# Designing a minibinder for an OsmC family peroxiredoxin

The target is an OsmC family peroxiredoxin from Chloroflexota.

Target sequence: MRLTVQHVDGMRFLATAGEHTVVVDAAPEDGGGGTAMNAPQMFAAATGACVLEFVVNSCRLREIPFERVSVELEYEELERPRRVGALEATISIEPEPPDDVKRRLIGVARHATLVNTLRRPPEMNIRFAEE

Starting binder sequence: DKELYLEIQDKIIDALELLAEQGGGFEQKAIDTFAEIRALAKKMGDKKAAKEVLALLKKAKKTLREQKTPNYVEETTDLLYEVYGVVMQAFKNQ

All structures and binding outcomes here are computed rather than measured.

## Helix 1 beside target R103 and R104

What does D14→S, in the binder's first helix, do to the starting design?

Prediction: Binding is predicted to be much weaker. D14 forms a salt bridge with target R104, and with serine the model cannot place the binder reliably, suggesting that the charge pair matters. The starting sequence remains the working design, the base for each swap until one improves on it.

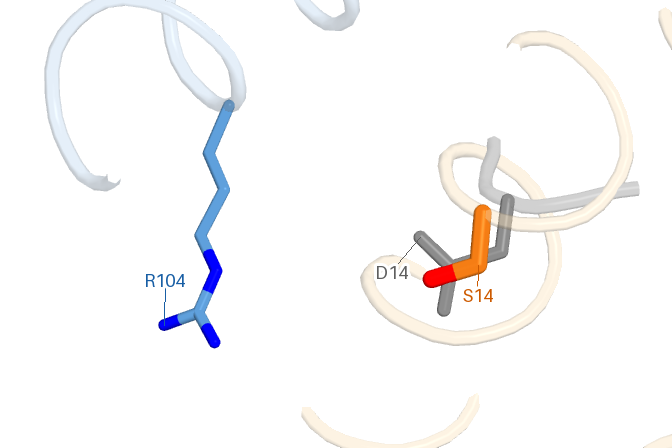
D14→S near target R104, with the old side chain gray, the new one orange and target residues blue. These views use one predicted model apiece and draw its polar contacts as dashes; the description keeps to bonds found in a majority of the models.

How does E17→W, a turn further along, fare?

Prediction: This design is predicted to bind better and becomes the working design. E17 only grazes target R103, whereas tryptophan hydrogen-bonds to its backbone and lies against target R103, I106 and R110. The broad ring probably helps by covering this surface. Binder E21 also gains a salt bridge with target R103, while binder K2 and D10 lose some contacts.

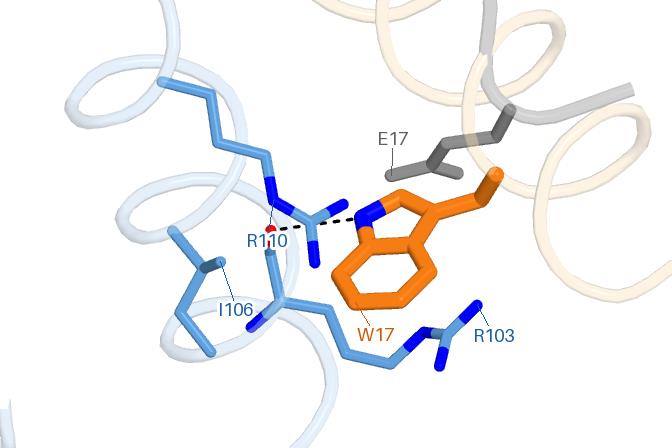
E17→W with target R103, I106 and R110.

What if that position turns acidic again, through W17→D?

Prediction: The swap is predicted to be highly damaging, so W17 stays. No dependable complex emerges, plausibly because aspartate is too small to replace the ring across target R103, I106 and R110.

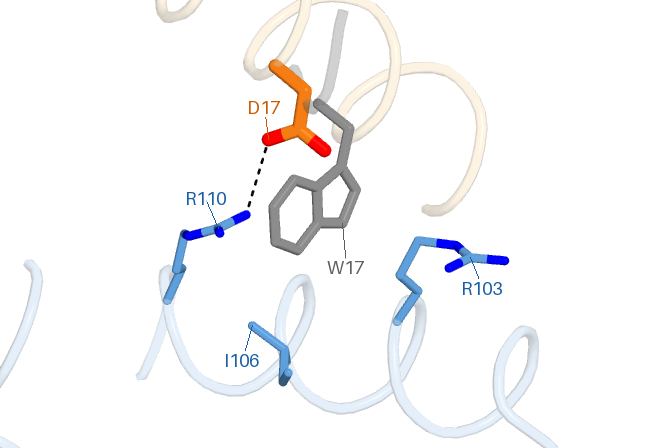
W17→D with target R103, I106 and R110.

## A binder loop and the later turns of helix 1

Does K68→A, in a binder loop, matter?

Prediction: Predicted binding is weaker, and K68 is kept. Neither residue has a lasting contact with the target. Elsewhere, binder D78 loses its salt bridge to target R119, and binder Y81 trades contact with target H111 for a hydrogen bond to R119. How the loop would cause this is unclear.

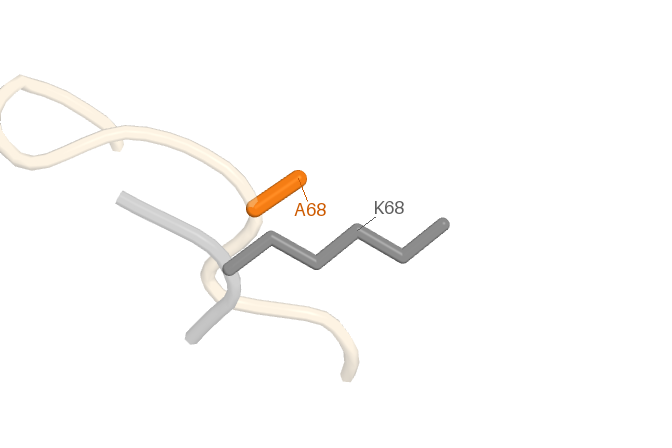
K68→A, with no target residue near enough to draw.

What follows from reversing a charge in helix 1 with E21→K?

Prediction: By the model, this design is far less likely to bind. The salt bridge to target R103 disappears, and lysine, probably repelled by the arginine, finds no stable partner. Binder W17 also loses its hydrogen bond, although binder D14 gains a salt bridge to R103.

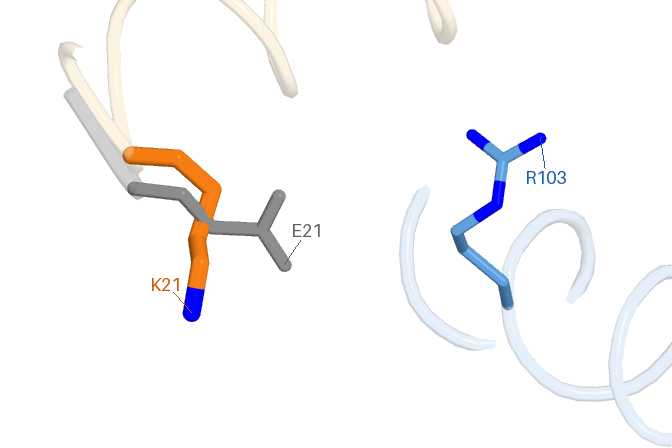
E21→K beside target R103.

How does the larger side chain of L16→F fare in the same helix?

Prediction: The design is predicted to bind worse. Leucine only brushes target H111, while phenylalanine rests against it. Added contact is thus no guarantee of improvement, and the contacts alone do not explain the loss.

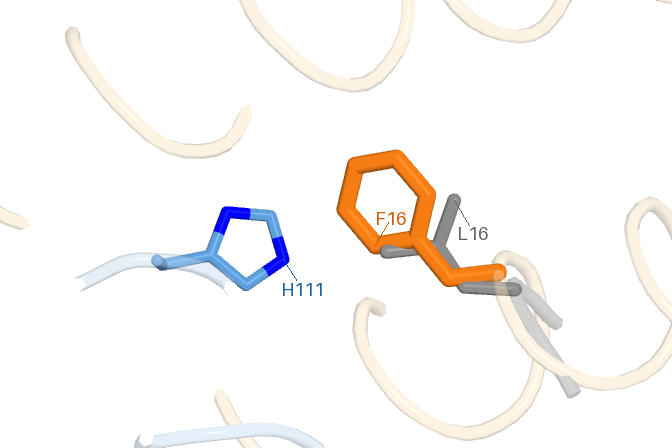
L16→F beside target H111.

## Helices 1 and 4 across the binding face

What happens when Q9→I makes a helix 1 position nonpolar?

Prediction: Predicted binding is far weaker. Q9 hydrogen-bonds to target R62, which isoleucine's side chain cannot do. That loss may be why the binder's placement becomes uncertain.

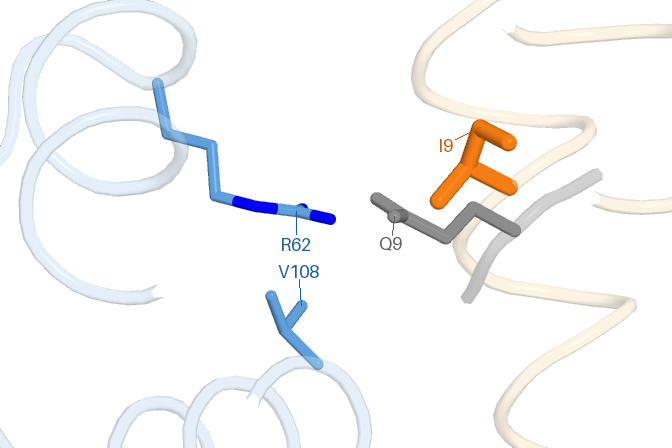
Q9→I with target R62 and V108.

In helix 4, what is the effect of Y81→L?

Prediction: It is predicted to be strongly deleterious. Tyrosine lies against target H111 and R119, and the leucine design has no convincing bound arrangement. A shorter, branched side chain may lack the reach or shape needed here.

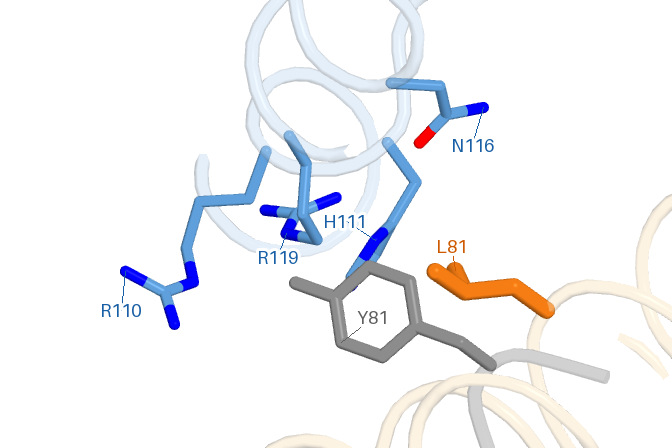
Y81→L with target R110, H111, N116 and R119.

Back in helix 1, what does I13→S do?

Prediction: This design is predicted to bind much worse. Isoleucine sits against target G107 and V108, where glycine's lack of a side chain allows a close approach. Small, polar serine probably leaves this patch uncovered, and the model finds no reliable fit.

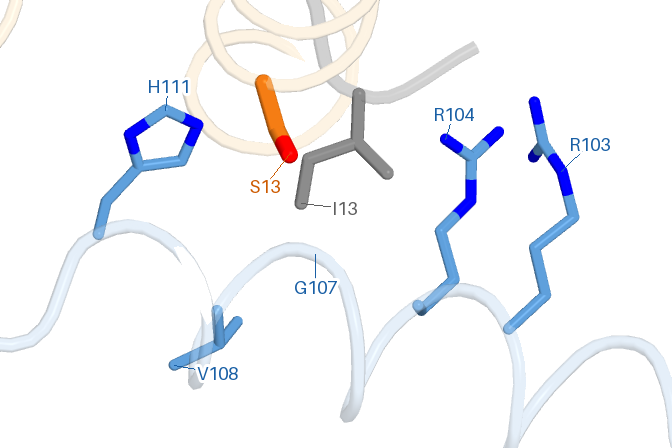
I13→S with target R103, R104, G107, V108 and H111.

What comes of D10→Y, one turn earlier?

Prediction: The model makes binding far less likely. D10 forms salt bridges with target R62 and R104 and nestles against the latter. Bulky, neutral tyrosine cannot supply that charge pairing, a likely reason why no trustworthy complex results.

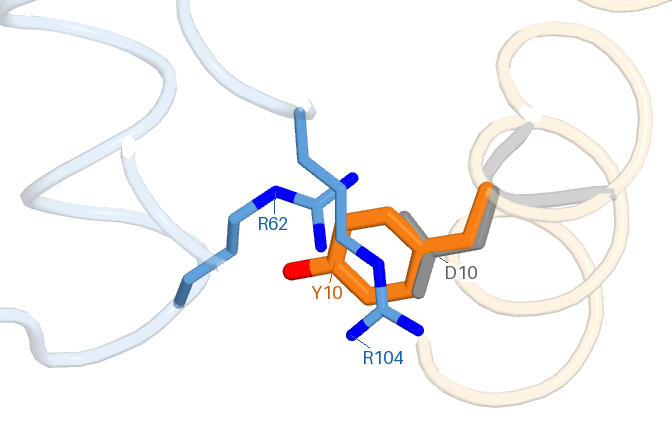
D10→Y, overlaid on the earlier design's pose, with target R62 and R104.

And if L6→D adds an acid early in helix 1?

Prediction: The swap is predicted to be very damaging. Leucine leans on target L61 and R62, while aspartate leaves the binding arrangement unresolved. Despite the nearby arginine, this position appears to need nonpolar contact.

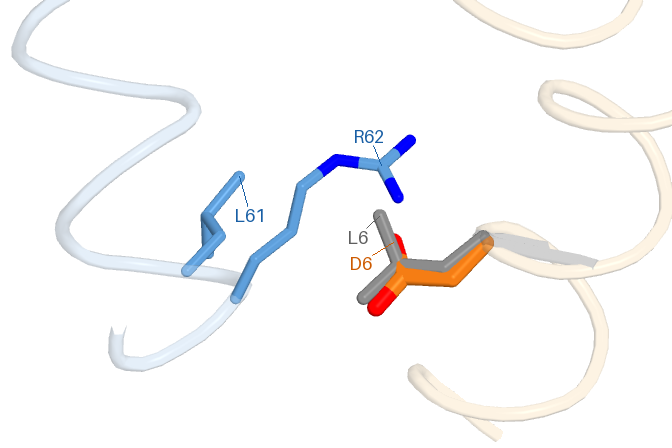
L6→D, overlaid on the earlier design's pose, with target L61 and R62.

## Helix 1 opposite target R62, H111 and R103

The working design still carries only E17→W. How does adding Q9→E change it?

Prediction: Predicted binding is stronger, and E9 joins the working design. The hydrogen bond to target R62 becomes a salt bridge. Together with the isoleucine result, this suggests that R62 favors a polar partner, preferably a negative one.

Elsewhere, binder K2 and E82 gain salt bridges to target E63 and R120, respectively. Target R119 gains a hydrogen bond from binder Y81 but loses its bridge to binder D78.

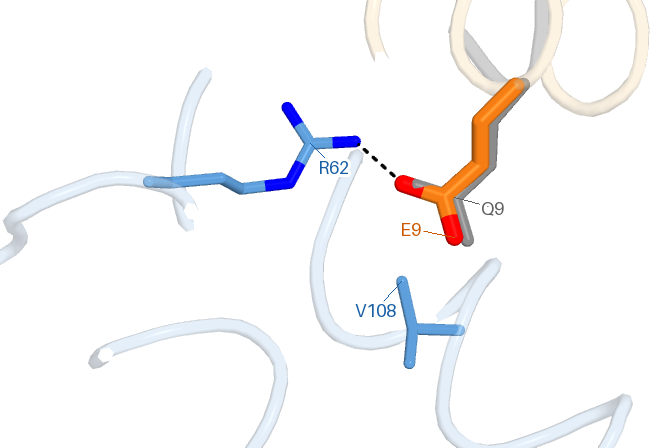
Q9→E with target R62 and V108.

What does glutamate do further along, in L16→E?

Prediction: The swap is predicted to be beneficial and is carried forward. Leucine has no persistent target contact in the working design, whereas glutamate both touches target H111 and hydrogen-bonds to it. Since phenylalanine also touches H111 yet fares worse, the polar interaction probably makes the difference. Binder D78 regains its bridge to target R119, and the contacts just gained by binder K2, Y81 and E82 are lost.

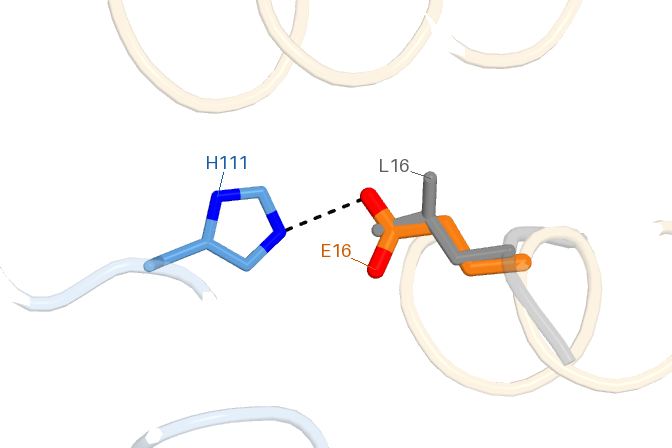
L16→E beside target H111.

How does an uncharged residue fare at binder position 21, with E21→I?

Prediction: This design is predicted to bind worse, so E21 stays. The salt bridge to target R103 gives way to a glancing contact. The setback is milder than with lysine, consistent with losing an attraction without adding repulsion.

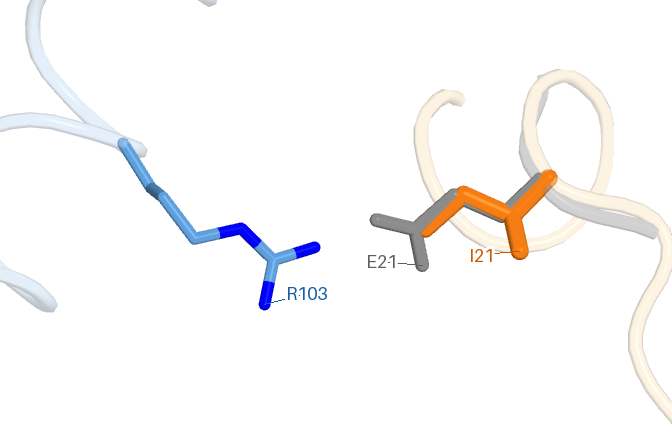
E21→I beside target R103.

## Helix 4 and the start of helix 1

What is the result of Y84→N in helix 4?

Prediction: By the model, binding is less likely. Both side chains rest against target H111, and asparagine even adds a hydrogen bond to it. The contacts do not account for the decline, though tyrosine's broader surface may matter.

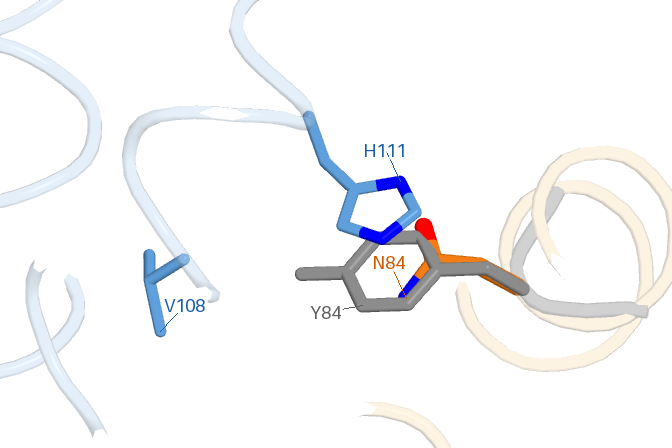
Y84→N with target V108 and H111.

What about L6→Q, a polar but uncharged swap in helix 1?

Prediction: Predicted binding is much weaker. Glutamine hydrogen-bonds to the backbone of target L61 but gives up leucine's packing against L61 and R62, although binder K2 now touches L61. As with aspartate, the likely cost is lost nonpolar contact.

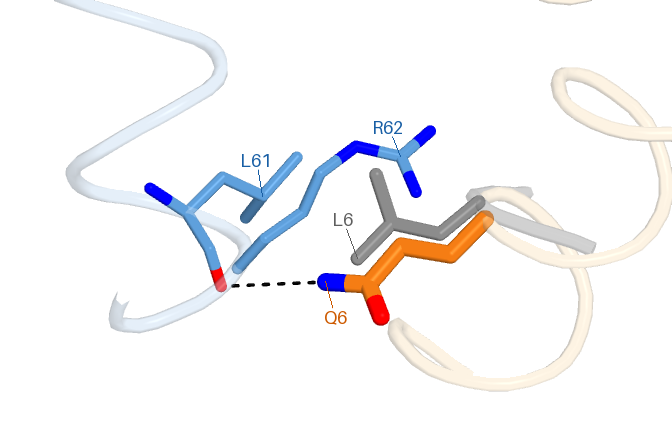
L6→Q with target L61 and R62.

How does helix 4 respond to Y81→M?

Prediction: The swap is predicted to be tolerated, with no clear gain, so Y81 stays. Methionine keeps the contact with target R119 and loses the one with target H111. Its long, flexible chain may reach R119 in a way that leucine cannot.

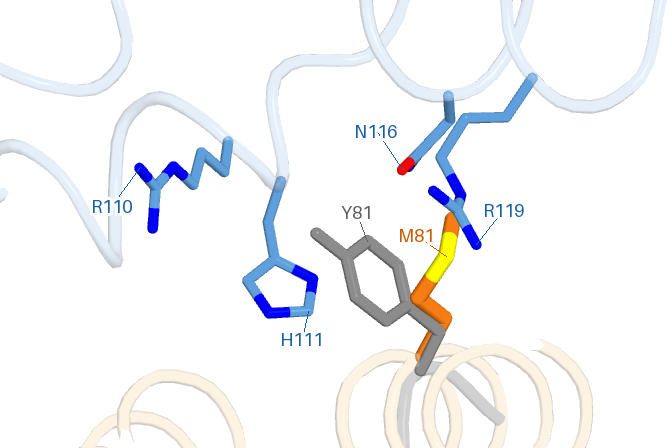
Y81→M with target R110, H111, N116 and R119.

Does removing a hydroxyl from helix 4, through Y72→F, change anything?

Prediction: It is predicted to be neutral and is not adopted. Neither ring engages the target consistently, which probably explains the lack of effect.

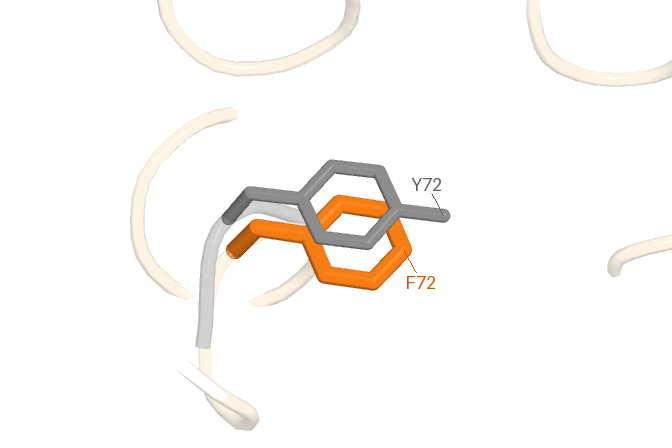
Y72→F, with no target residue near enough to draw.

## The whole interface

The best design carries Q9→E + L16→E + W17→E. It is predicted to bind far better than the start, with a confidently modelled interface.

Final sequence: DKELYLEIEDKIIDAEWLLAEQGGGFEQKAIDTFAEIRALAKKMGDKKAAKEVLALLKKAKKTLREQKTPNYVEETTDLLYEVYGVVMQAFKNQ

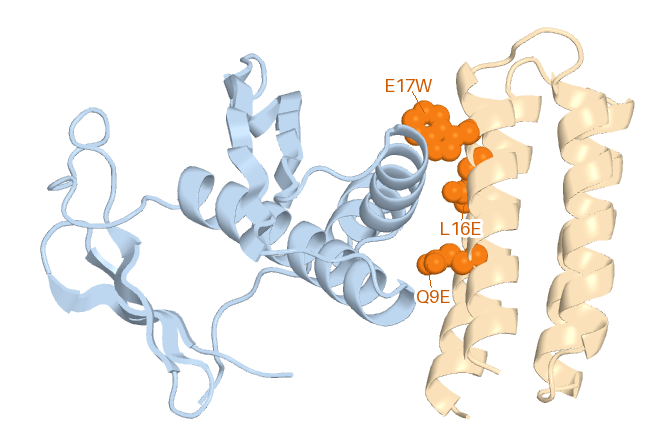
The final complex, with the target pale blue, the binder pale orange and side chains that differ from the start as orange spheres.

The predictions favor acidic binder residues facing the target's arginines: E9 at R62, D10 between R62 and R104, and E21 at R103. Binder D14 also seems worth keeping, although its starting salt bridge is not among the final contacts. Target H111 is best served by glutamate at binder position 16, among the residues tried.

They also favor nonpolar bulk in specific places: binder L6 against target L61 and R62, I13 over G107 and V108, and W17 across R103, I106 and R110. In helix 4, position 81 accepts tyrosine or methionine, and position 84 prefers tyrosine to asparagine. Binder K2 and F91 contact target L61, and binder D78 pairs with target R119, but no swap tests them.

The predictions argue against removing or reversing the acidic charges, making binder positions 6 or 13 polar, and placing isoleucine at 9, phenylalanine at 16, aspartate at 17 or leucine at 81.